Reading a nanobody interface edit by edit

The target is a response regulator receiver domain-containing protein from Propionibacteriales: MIRVLVVDDHEFFRDCLVSLVEGSADFEVVGQCADGAEVVEAVAALRAEIVLMDVRMTQVSGIEATAMLHREHPTARVVMLTCEAGDSSRAAARAHGAVGYLVKGSSHDLVLAALRRVALGGTAWPEDLADLGAVPLS

The starting binder is a nanobody: EVQLVESGGGLVQPGGSLTLSCAASGFTSSNYLAAWYRQAPGKKRELVAGVDSAGGAYYMDSVKGRFTISRDNAKNSVYLQMNSLRAEDTAVYYCAAYDFREDEKEYWGQGTLVTVSS

Computed backbone of the complex, before any changes:
Amino acid sequence: MIRVLVVDDHEFFRDCLVSLVEGSADFEVVGQCADGAEVVEAVAALRAEIVLMDVRMTQVSGIEATAMLHREHPTARVVMLTCEAGDSSRAAARAHGAVGYLVKGSSHDLVLAALRRVALGGTAWPEDLADLGAVPLS
Amino acid sequence: EVQLVESGGGLVQPGGSLTLSCAASGFTSSNYLAAWYRQAPGKKRELVAGVDSAGGAYYMDSVKGRFTISRDNAKNSVYLQMNSLRAEDTAVYYCAAYDFREDEKEYWGQGTLVTVSS
């Protein structure tokens, strides 16, 4: 059971993410945060292994929280899930130690596939996810 | 202006069925997450089911196998088919939508009452 922390400042979307992740037998949602300011403490207290992280939050952004986690808990794997589709935000997340980047509006199957890839030690960037549905069978 | 209007609530016997409908107006695209919430008297509002723009659906455990969420993107309508209804399903049901656009706005309907009683 992989331990997942869900971080998003919108209660509706956070509720839907929790339901989506808990619908999989592979994952357990161990906690929720409404802002990046809460994330370092929550990861430590809950022993979260994967963090689903929004970028835009009021007090501490997801990029800032990712940077803090990279320093404080480098074994925690951060996957961004955000409305920020631009290359600069994705590059900043990668530079600060995130292992994946998903745009909100992605299908629930794509989100779960990304989490499974990260759970196995891989990454979940757009170039990685393009291959998930197109692998030919020999 | 986005508006969500629920319909289809009513009184039904245990084991019965209802279909809830949510008419969503004012969206310029189908790129939103839709969901049904419910709130029973004296309880916290809870997510029942959600559906993404591609039709992928997810459910709370207590309704799996009994409820089906769906959407018609051409009509901007969201549906909840409720089968095998139980007394504990009695609640006000709310349609909700989360717009993935820049402001990430949440929209809520006014609710429709479902009463399951013999």
């Amino acid at each position: 059971m992989i331990r997942v922390l869900v971080v998003d400042d919108h209660e509706f979307f956070r509720d839907c993410l929790v339901s989506l992740v808990e619908g999989s037998a592979d994952f357990e949602v161990v906690g929720q945060c409404a802002d990046g300011a809460e994330v370092v403490e929550a990861v430590a207290a809950l022993r979260a292994e994967i963090v689903l992280m929004d970028v835009r939050m009021t007090q501490v952004s997801g990029i800032e929280a990712t940077a803090m986690l990279h320093r404080e808990h480098p074994t925690a794997r951060v996957v961004m899930l955000t409305c920020e589709a631009g290359d600069s935000s994705r590059a900043a997340a990668r530079a600060h130690g995130a292992v994946g980047y998903l745009v909100k509006g992605s299908s629930h199957d794509l989100v779960l596939a990304a989490l499974r890839r990260v759970a196995l030690g891989g990454t979940a960037w757009p170039e990685d996810l393009a291959d998930l549905g197109a692998v030919p069978l020999s | 202006e986005v508006q969500l209007v629920e319909s289809g609530g009513g009184l039904v016997q245990p084991g019965g069925s209802l279909t809830l409908s949510c008419a969503a107006s004012g969206f310029t695209s189908s790129n939103y997450l839709a969901a049904w919430y419910r709130q029973a008297p004296g309880k916290k509002r809870e997510l029942v089911a959600g559906v993404d723009s591609a039709g992928g659906a997810y459910y709370m455990d207590s309704v799996k196998g009994r409820f089906t969420i769906s959407r018609d993107n051409a009509k901007n309508s969201v549906y909840l088919q409720m089968n095998s209804l139980r007394a504990e399903d009695t609640a006000v049901y709310y349609c909700a939508a989360y717009d993935f656009r820049e402001d990430e706005k949440e929209y809520w309907g006014q609710g429709t009452l479902v009463t399951v009683s013999s």

The site includes the target's helical residues F12, F13, D15, C16, S19, L20 and H108, along with loops carrying D9, H10, D54, R56, C83, K104 and G105. Numbering is sequential along each chain, with no antibody scheme. All structures and binding effects here are computed, and nothing is measured experimentally. Each variant is compared with the baseline, the best design so far.

Problem: The binder's E104, in CDR3, touches target H10 and C83 and forms a salt bridge with target K104, but lies near the acidic D9 and D54. What does E to N at position 104 do?

Solution: The edit is predicted to be deleterious. Asparagine still touches H10 and C83 and adds a backbone hydrogen bond to H10, but it cannot form a salt bridge, which may be the cost.

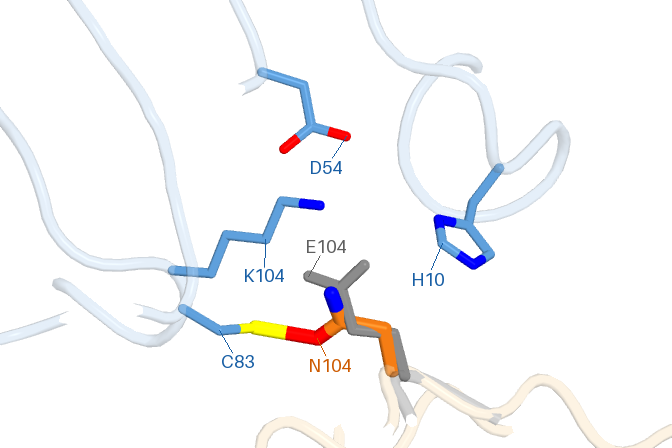
E to N at position 104, with the old side chain gray, the new one orange, and target H10, D54, C83 and K104 blue. The close-ups each come from a single predicted structure, whose polar contacts are dashed; the discussion ignores those that don't recur across predictions.

Problem: The binder's L33 rests against target F12, F13 and C16, its Y58 against C16 and S19, and its F100 against F13, K104 and G105. What follows from L to F at position 33, Y to S at position 58 and F to D at position 100?

Solution: The variant is far inferior by the score, and no reliable complex emerges. Disrupted hydrophobic packing is plausible, though no single edit can be blamed.

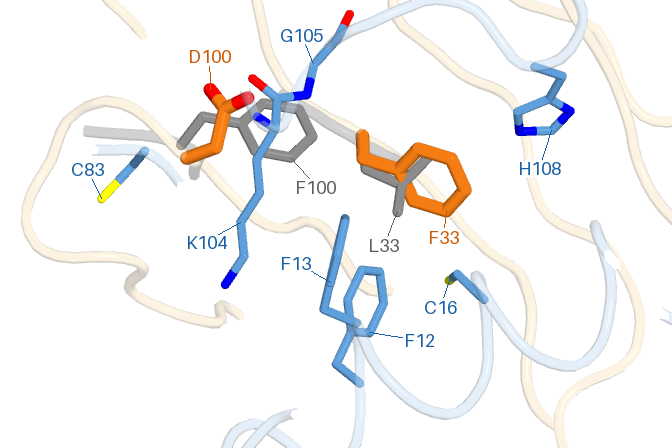
L to F at position 33 and F to D at position 100, with target F12, F13, C16, K104 and G105.

Problem: The binder's D52 hydrogen-bonds to the backbone of target H108, while its Y98 touches target H10, F12 and F13 and hydrogen-bonds to K104. How do D to L at position 52 and Y to S at position 98 fare?

Solution: The pair is predicted to be severely damaging, leaving the binder's placement uncertain. Leucine's side chain cannot hydrogen-bond and serine lacks tyrosine's reach, so either could contribute.

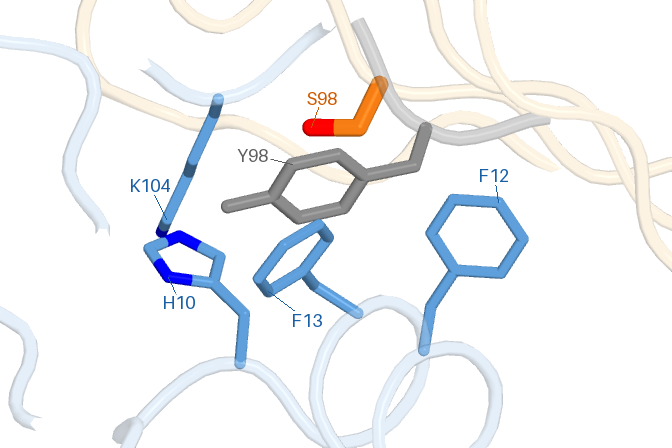
Y to S at position 98, with target H10, F12, F13 and K104.

Problem: The binder's Y58, in CDR2, meets target C16 and S19, and its E106, in CDR3, touches F12 and hydrogen-bonds to that residue's backbone. What about Y to N at position 58 with E to D at position 106?

Solution: The modelled interaction gets stronger, and both edits enter the baseline. N58 hydrogen-bonds to target S19 and reaches L20 and H108, while D106 touches F12 without the hydrogen bond. The binder's E104 also loses its close approach to target D9. The new contacts or reduced repulsion could explain the gain.

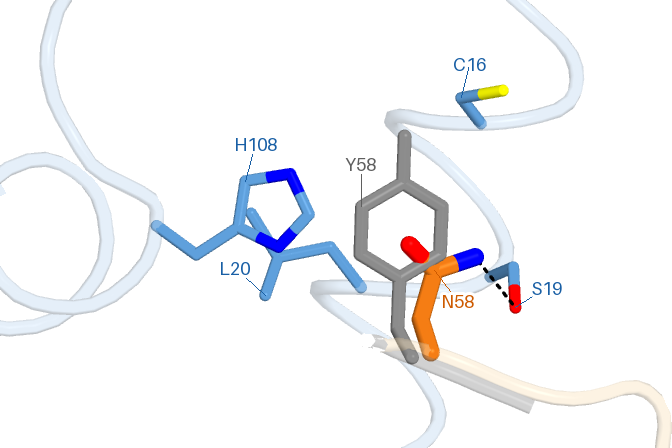
Y to N at position 58, with target C16, S19, L20 and H108.

Problem: In this baseline, the binder's A57 grazes target H108, its N58 contacts S19, L20 and H108, and its E104 only brushes H10. What comes of A to T at position 57, N to I at position 58 and E to D at position 104?

Solution: This combination is inferior by the score. T57 stays peripheral, and I58 lies against target C16, S19 and L20. Binder D104 and D103 form salt bridges with target K104 and R56 respectively, but D104 approaches target D9 and D54, where repulsion may outweigh those gains.

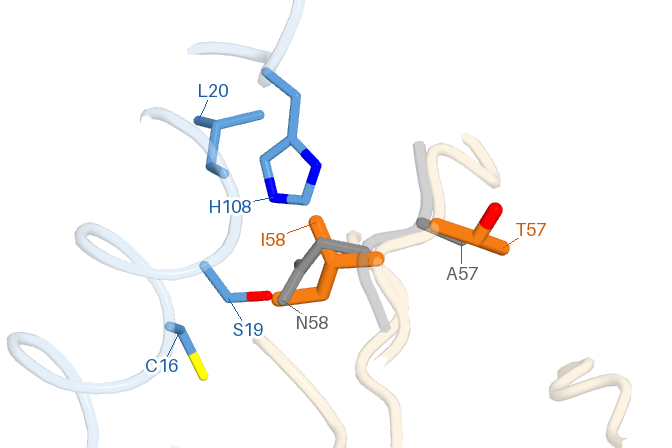
N to I at position 58 and A to T at position 57, with target C16, S19, L20 and H108.

Problem: The binder's F100, in CDR3, lies against target F13, K104 and G105. What happens with F to S at position 100 alone?

Solution: The modelled interaction gets much weaker, with no dependable binding geometry. A small polar side chain probably cannot replace the ring's broad packing surface.

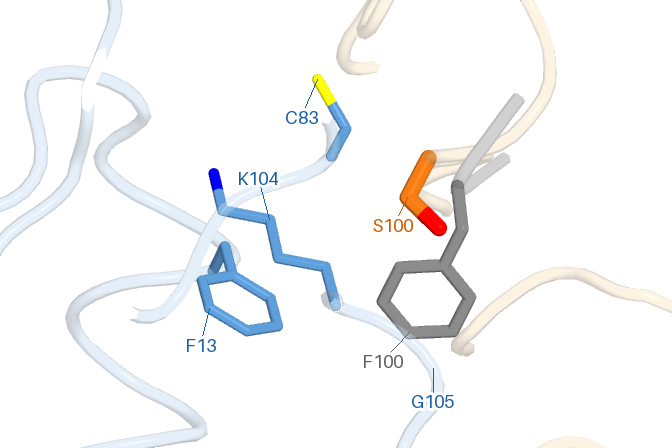
F to S at position 100, with target F13, C83, K104 and G105.

Problem: The binder's A96 touches target F12, and its Y98 contacts H10, F12, F13 and K104. How does CDR3 respond to A to M at position 96 and Y to D at position 98?

Solution: Together they are predicted to be strongly deleterious, and the binder cannot be placed reliably. Methionine may crowd F12, although this variant does not separate the edits.

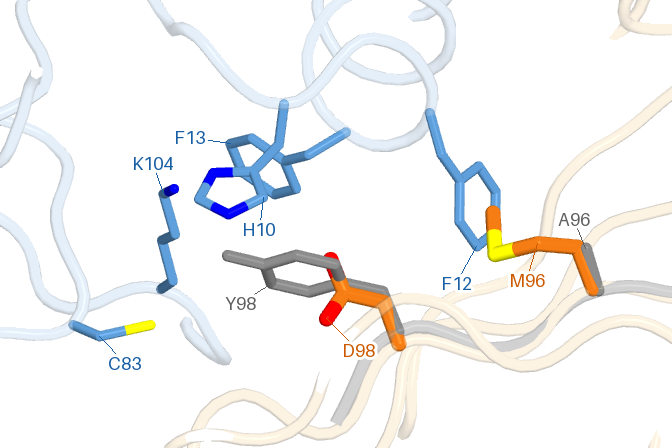
A to M at position 96 and Y to D at position 98, overlaid on the baseline pose, with target H10, F12 and F13.

Problem: The binder's A96 and Y98 make those same contacts, and its E104 skims target H10. What about A to V at position 96, Y to D at position 98 and E to K at position 104?

Solution: The set is predicted to be beneficial, and all three edits join the baseline. V96 touches target F12, and D98 touches H10 and F12. The binder's K104 forms salt bridges with target D9 and D54 and backbone-mediated hydrogen bonds with H10 and R56. Matching that acidic pair plausibly helps, despite like charges meeting between the two K104 residues and between binder E102 and target E84. Since D98 is accommodated here, methionine becomes the likelier problem in the previous variant.

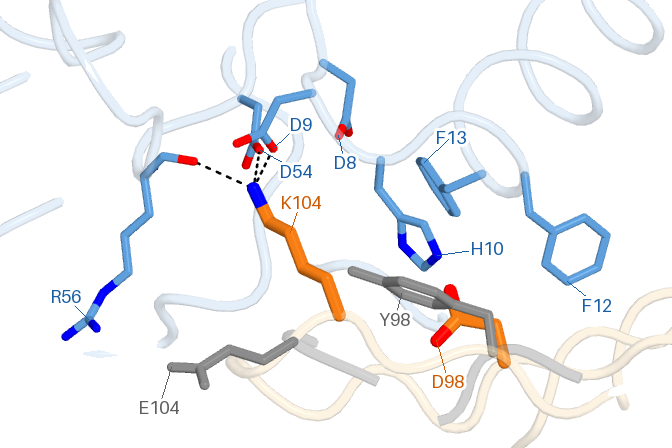
E to K at position 104 and Y to D at position 98, with target D9, H10, F12, D54 and R56.

Problem: The binder's V96 and D98 both touch target F12, and D98 also meets H10. What do V to F at position 96 and D to I at position 98 bring?

Solution: By the score, the variant is far inferior. No trustworthy complex is available to inspect, but the added bulk may not fit around F12.

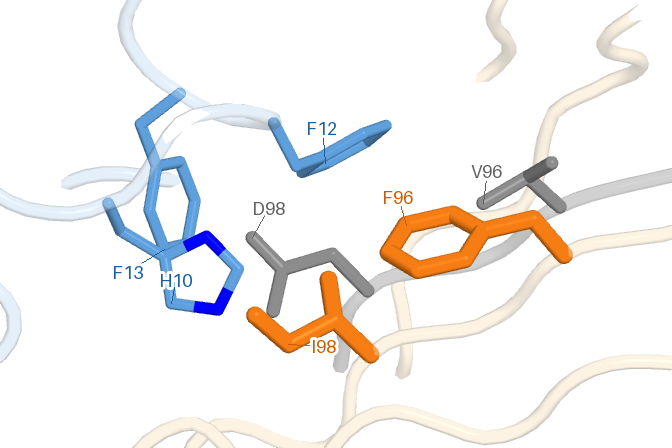
V to F at position 96 and D to I at position 98, with target H10, F12 and F13.

Problem: The binder's F100 still contacts target F13, K104 and G105. How does F to S at position 100 fare in the altered CDR3?

Solution: Again it is predicted to be highly damaging. Serine scarcely reaches target C83, K104 and G105, while target H10 loses its contact with binder D98 and its hydrogen bond with binder K104. The ring may therefore help seat the whole loop.

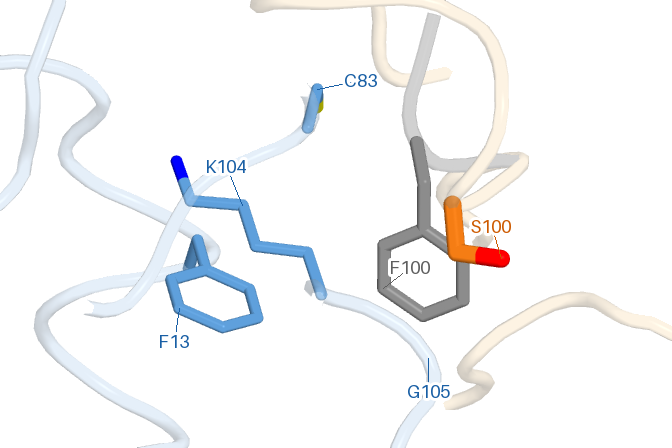
F to S at position 100, beside target F13, C83, K104 and G105.

Problem: The binder's V96 sits against target F12. What does V to F at position 96 do by itself?

Solution: The modelled interaction gets far weaker, and the binder's position becomes uncertain. This edit alone suffices, suggesting room beside F12 for alanine or valine but not for a ring.

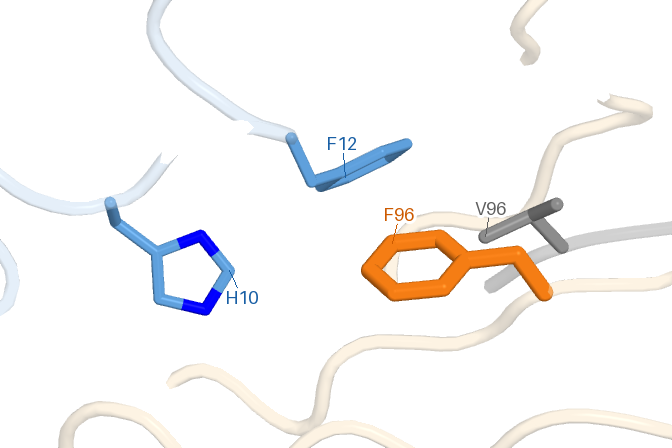
V to F at position 96, with target H10 and F12.

Problem: The binder's D106 also leans on target F12. What is the effect of D to G at position 106?

Solution: The edit is predicted to be deleterious. Glycine loses F12 and only grazes H10. Other contacts shift: binder F100 gains target H10 and C83 but leaves G105, and binder N58 loses its packing against S19. Lost packing or added flexibility could be responsible.

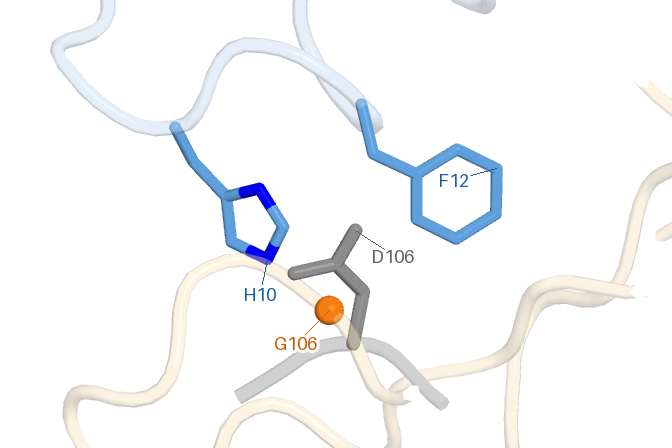
D to G at position 106, with target H10 and F12.

Problem: The binder's A35, in CDR1, and D106 both border target F12. What results from A to V at position 35 and D to I at position 106?

Solution: The result is far inferior by the score, without a credible docked arrangement. The two branched side chains may squeeze the space F12 occupies.

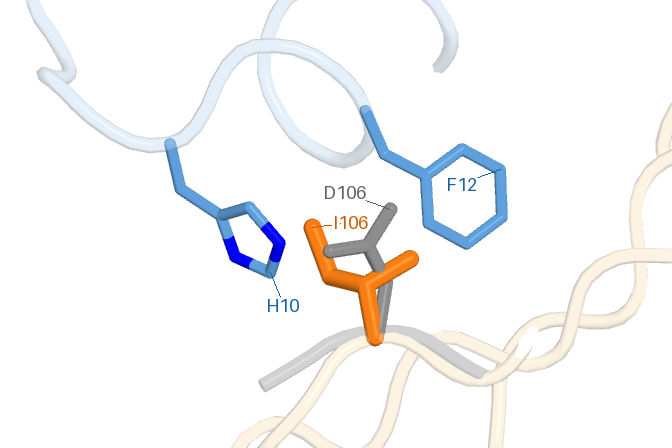
D to I at position 106, overlaid on the baseline pose, with target H10 and F12.

Problem: The binder's L33 touches target F12, F13 and C16, its K104 pairs with D9 and D54, and its D106 touches F12. What about L to F at position 33, K to R at position 104 and D to L at position 106?

Solution: These edits are predicted to be very damaging and yield no reliable complex. Arginine keeps the charge, so shape or crowding around F12 may be at fault.

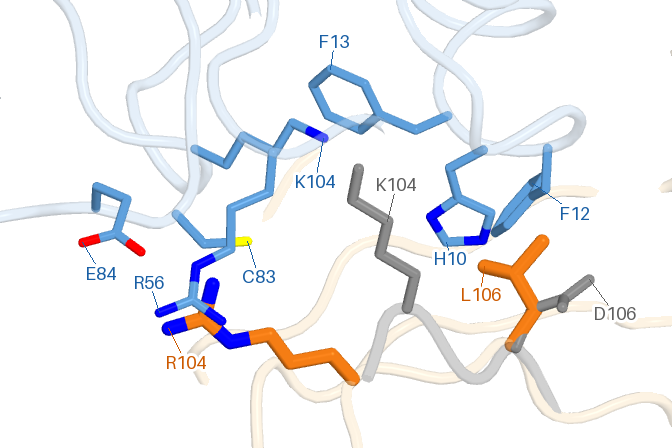
K to R at position 104 and D to L at position 106, overlaid on the baseline pose, with target H10, F12, R56 and K104.

Problem: The binder's A35 and D106 still flank target F12. How do A to I at position 35 and D to L at position 106 fare?

Solution: The modelled interaction gets much weaker, and placement is again unresolved. Crowding is a reasonable guess, though neither edit is tested alone.

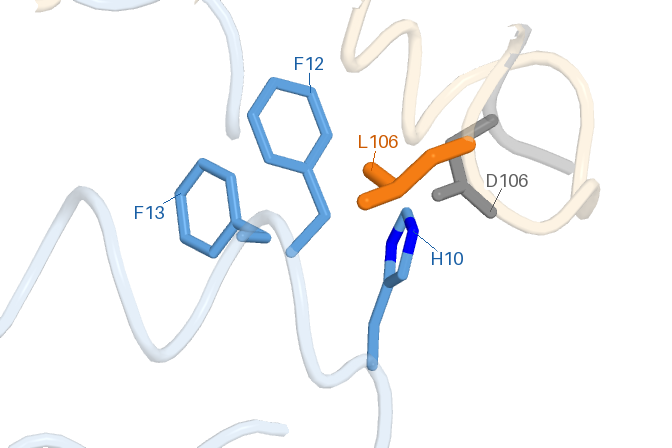
D to L at position 106, overlaid on the baseline pose, with target H10, F12 and F13.

Problem: The binder's N58 now touches and hydrogen-bonds to target S19. What does N to I at position 58 do alone?

Solution: The edit is predicted to be advantageous and enters the baseline. Isoleucine gives up the hydrogen bond but nestles against target C16, S19, L20 and H108, probably suiting this largely nonpolar patch. Its earlier appearance in an inferior variant may reflect the accompanying edits or the different baseline.

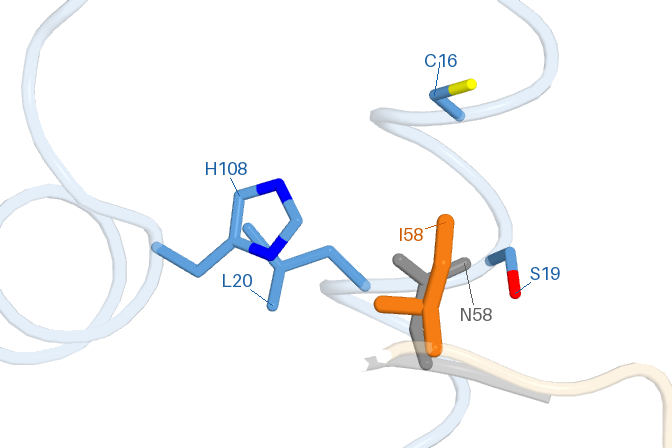
N to I at position 58, with target C16, S19, L20 and H108.

Problem: The binder's N31 brushes target G105, its G56 makes a backbone hydrogen bond to H108, and its V96 touches F12. What follows from N to H at position 31, G to L at position 56 and V to Y at position 96?

Solution: The trio is predicted to be strongly deleterious, with no convincing complex. Tyrosine probably crowds F12, as suspected for phenylalanine, though the other edits may contribute.

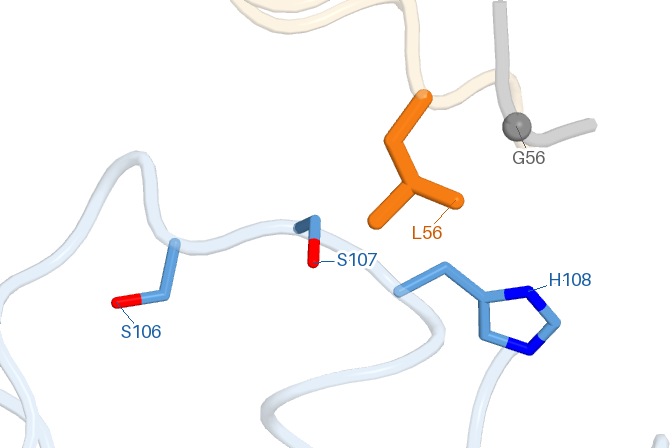
G to L at position 56, with target S106, S107 and H108.

The best design carries I58, V96, D98, K104 and D106. It is far superior to the start by the score, and its interface is predicted with confidence.

Its sequence is: EVQLVESGGGLVQPGGSLTLSCAASGFTSSNYLAAWYRQAPGKKRELVAGVDSAGGAIYMDSVKGRFTISRDNAKNSVYLQMNSLRAEDTAVYYCVADDFREDKKDYWGQGTLVTVSS

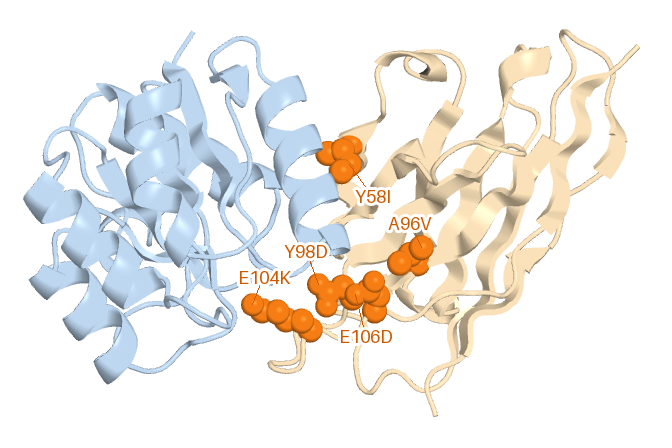
The final complex, with the target pale blue, the binder pale orange and side chains that differ from the start as orange spheres.

The predictions favor a close fit around target F12, supplied by binder L33, A35, Y37, V96, D98 and D106. They favor phenylalanine at binder position 100 against target F13, K104 and G105, and isoleucine at position 58 against C16, S19, L20 and H108. Lysine at binder position 104 appears to suit target D9 and D54, although its benefit is seen only alongside other edits. Hydrogen bonds from binder Y37 to target D15, and from binder D52 and G56 to target H108, complete the interface.

The predictions argue against bulky side chains at binder position 96, serine in place of the ring at 100 and glycine at 106. Larger hydrophobic residues at 33, 35 and 106 also look unfavorable, on evidence from combined edits only. Above all, the modelled interface seems to need room for target F12.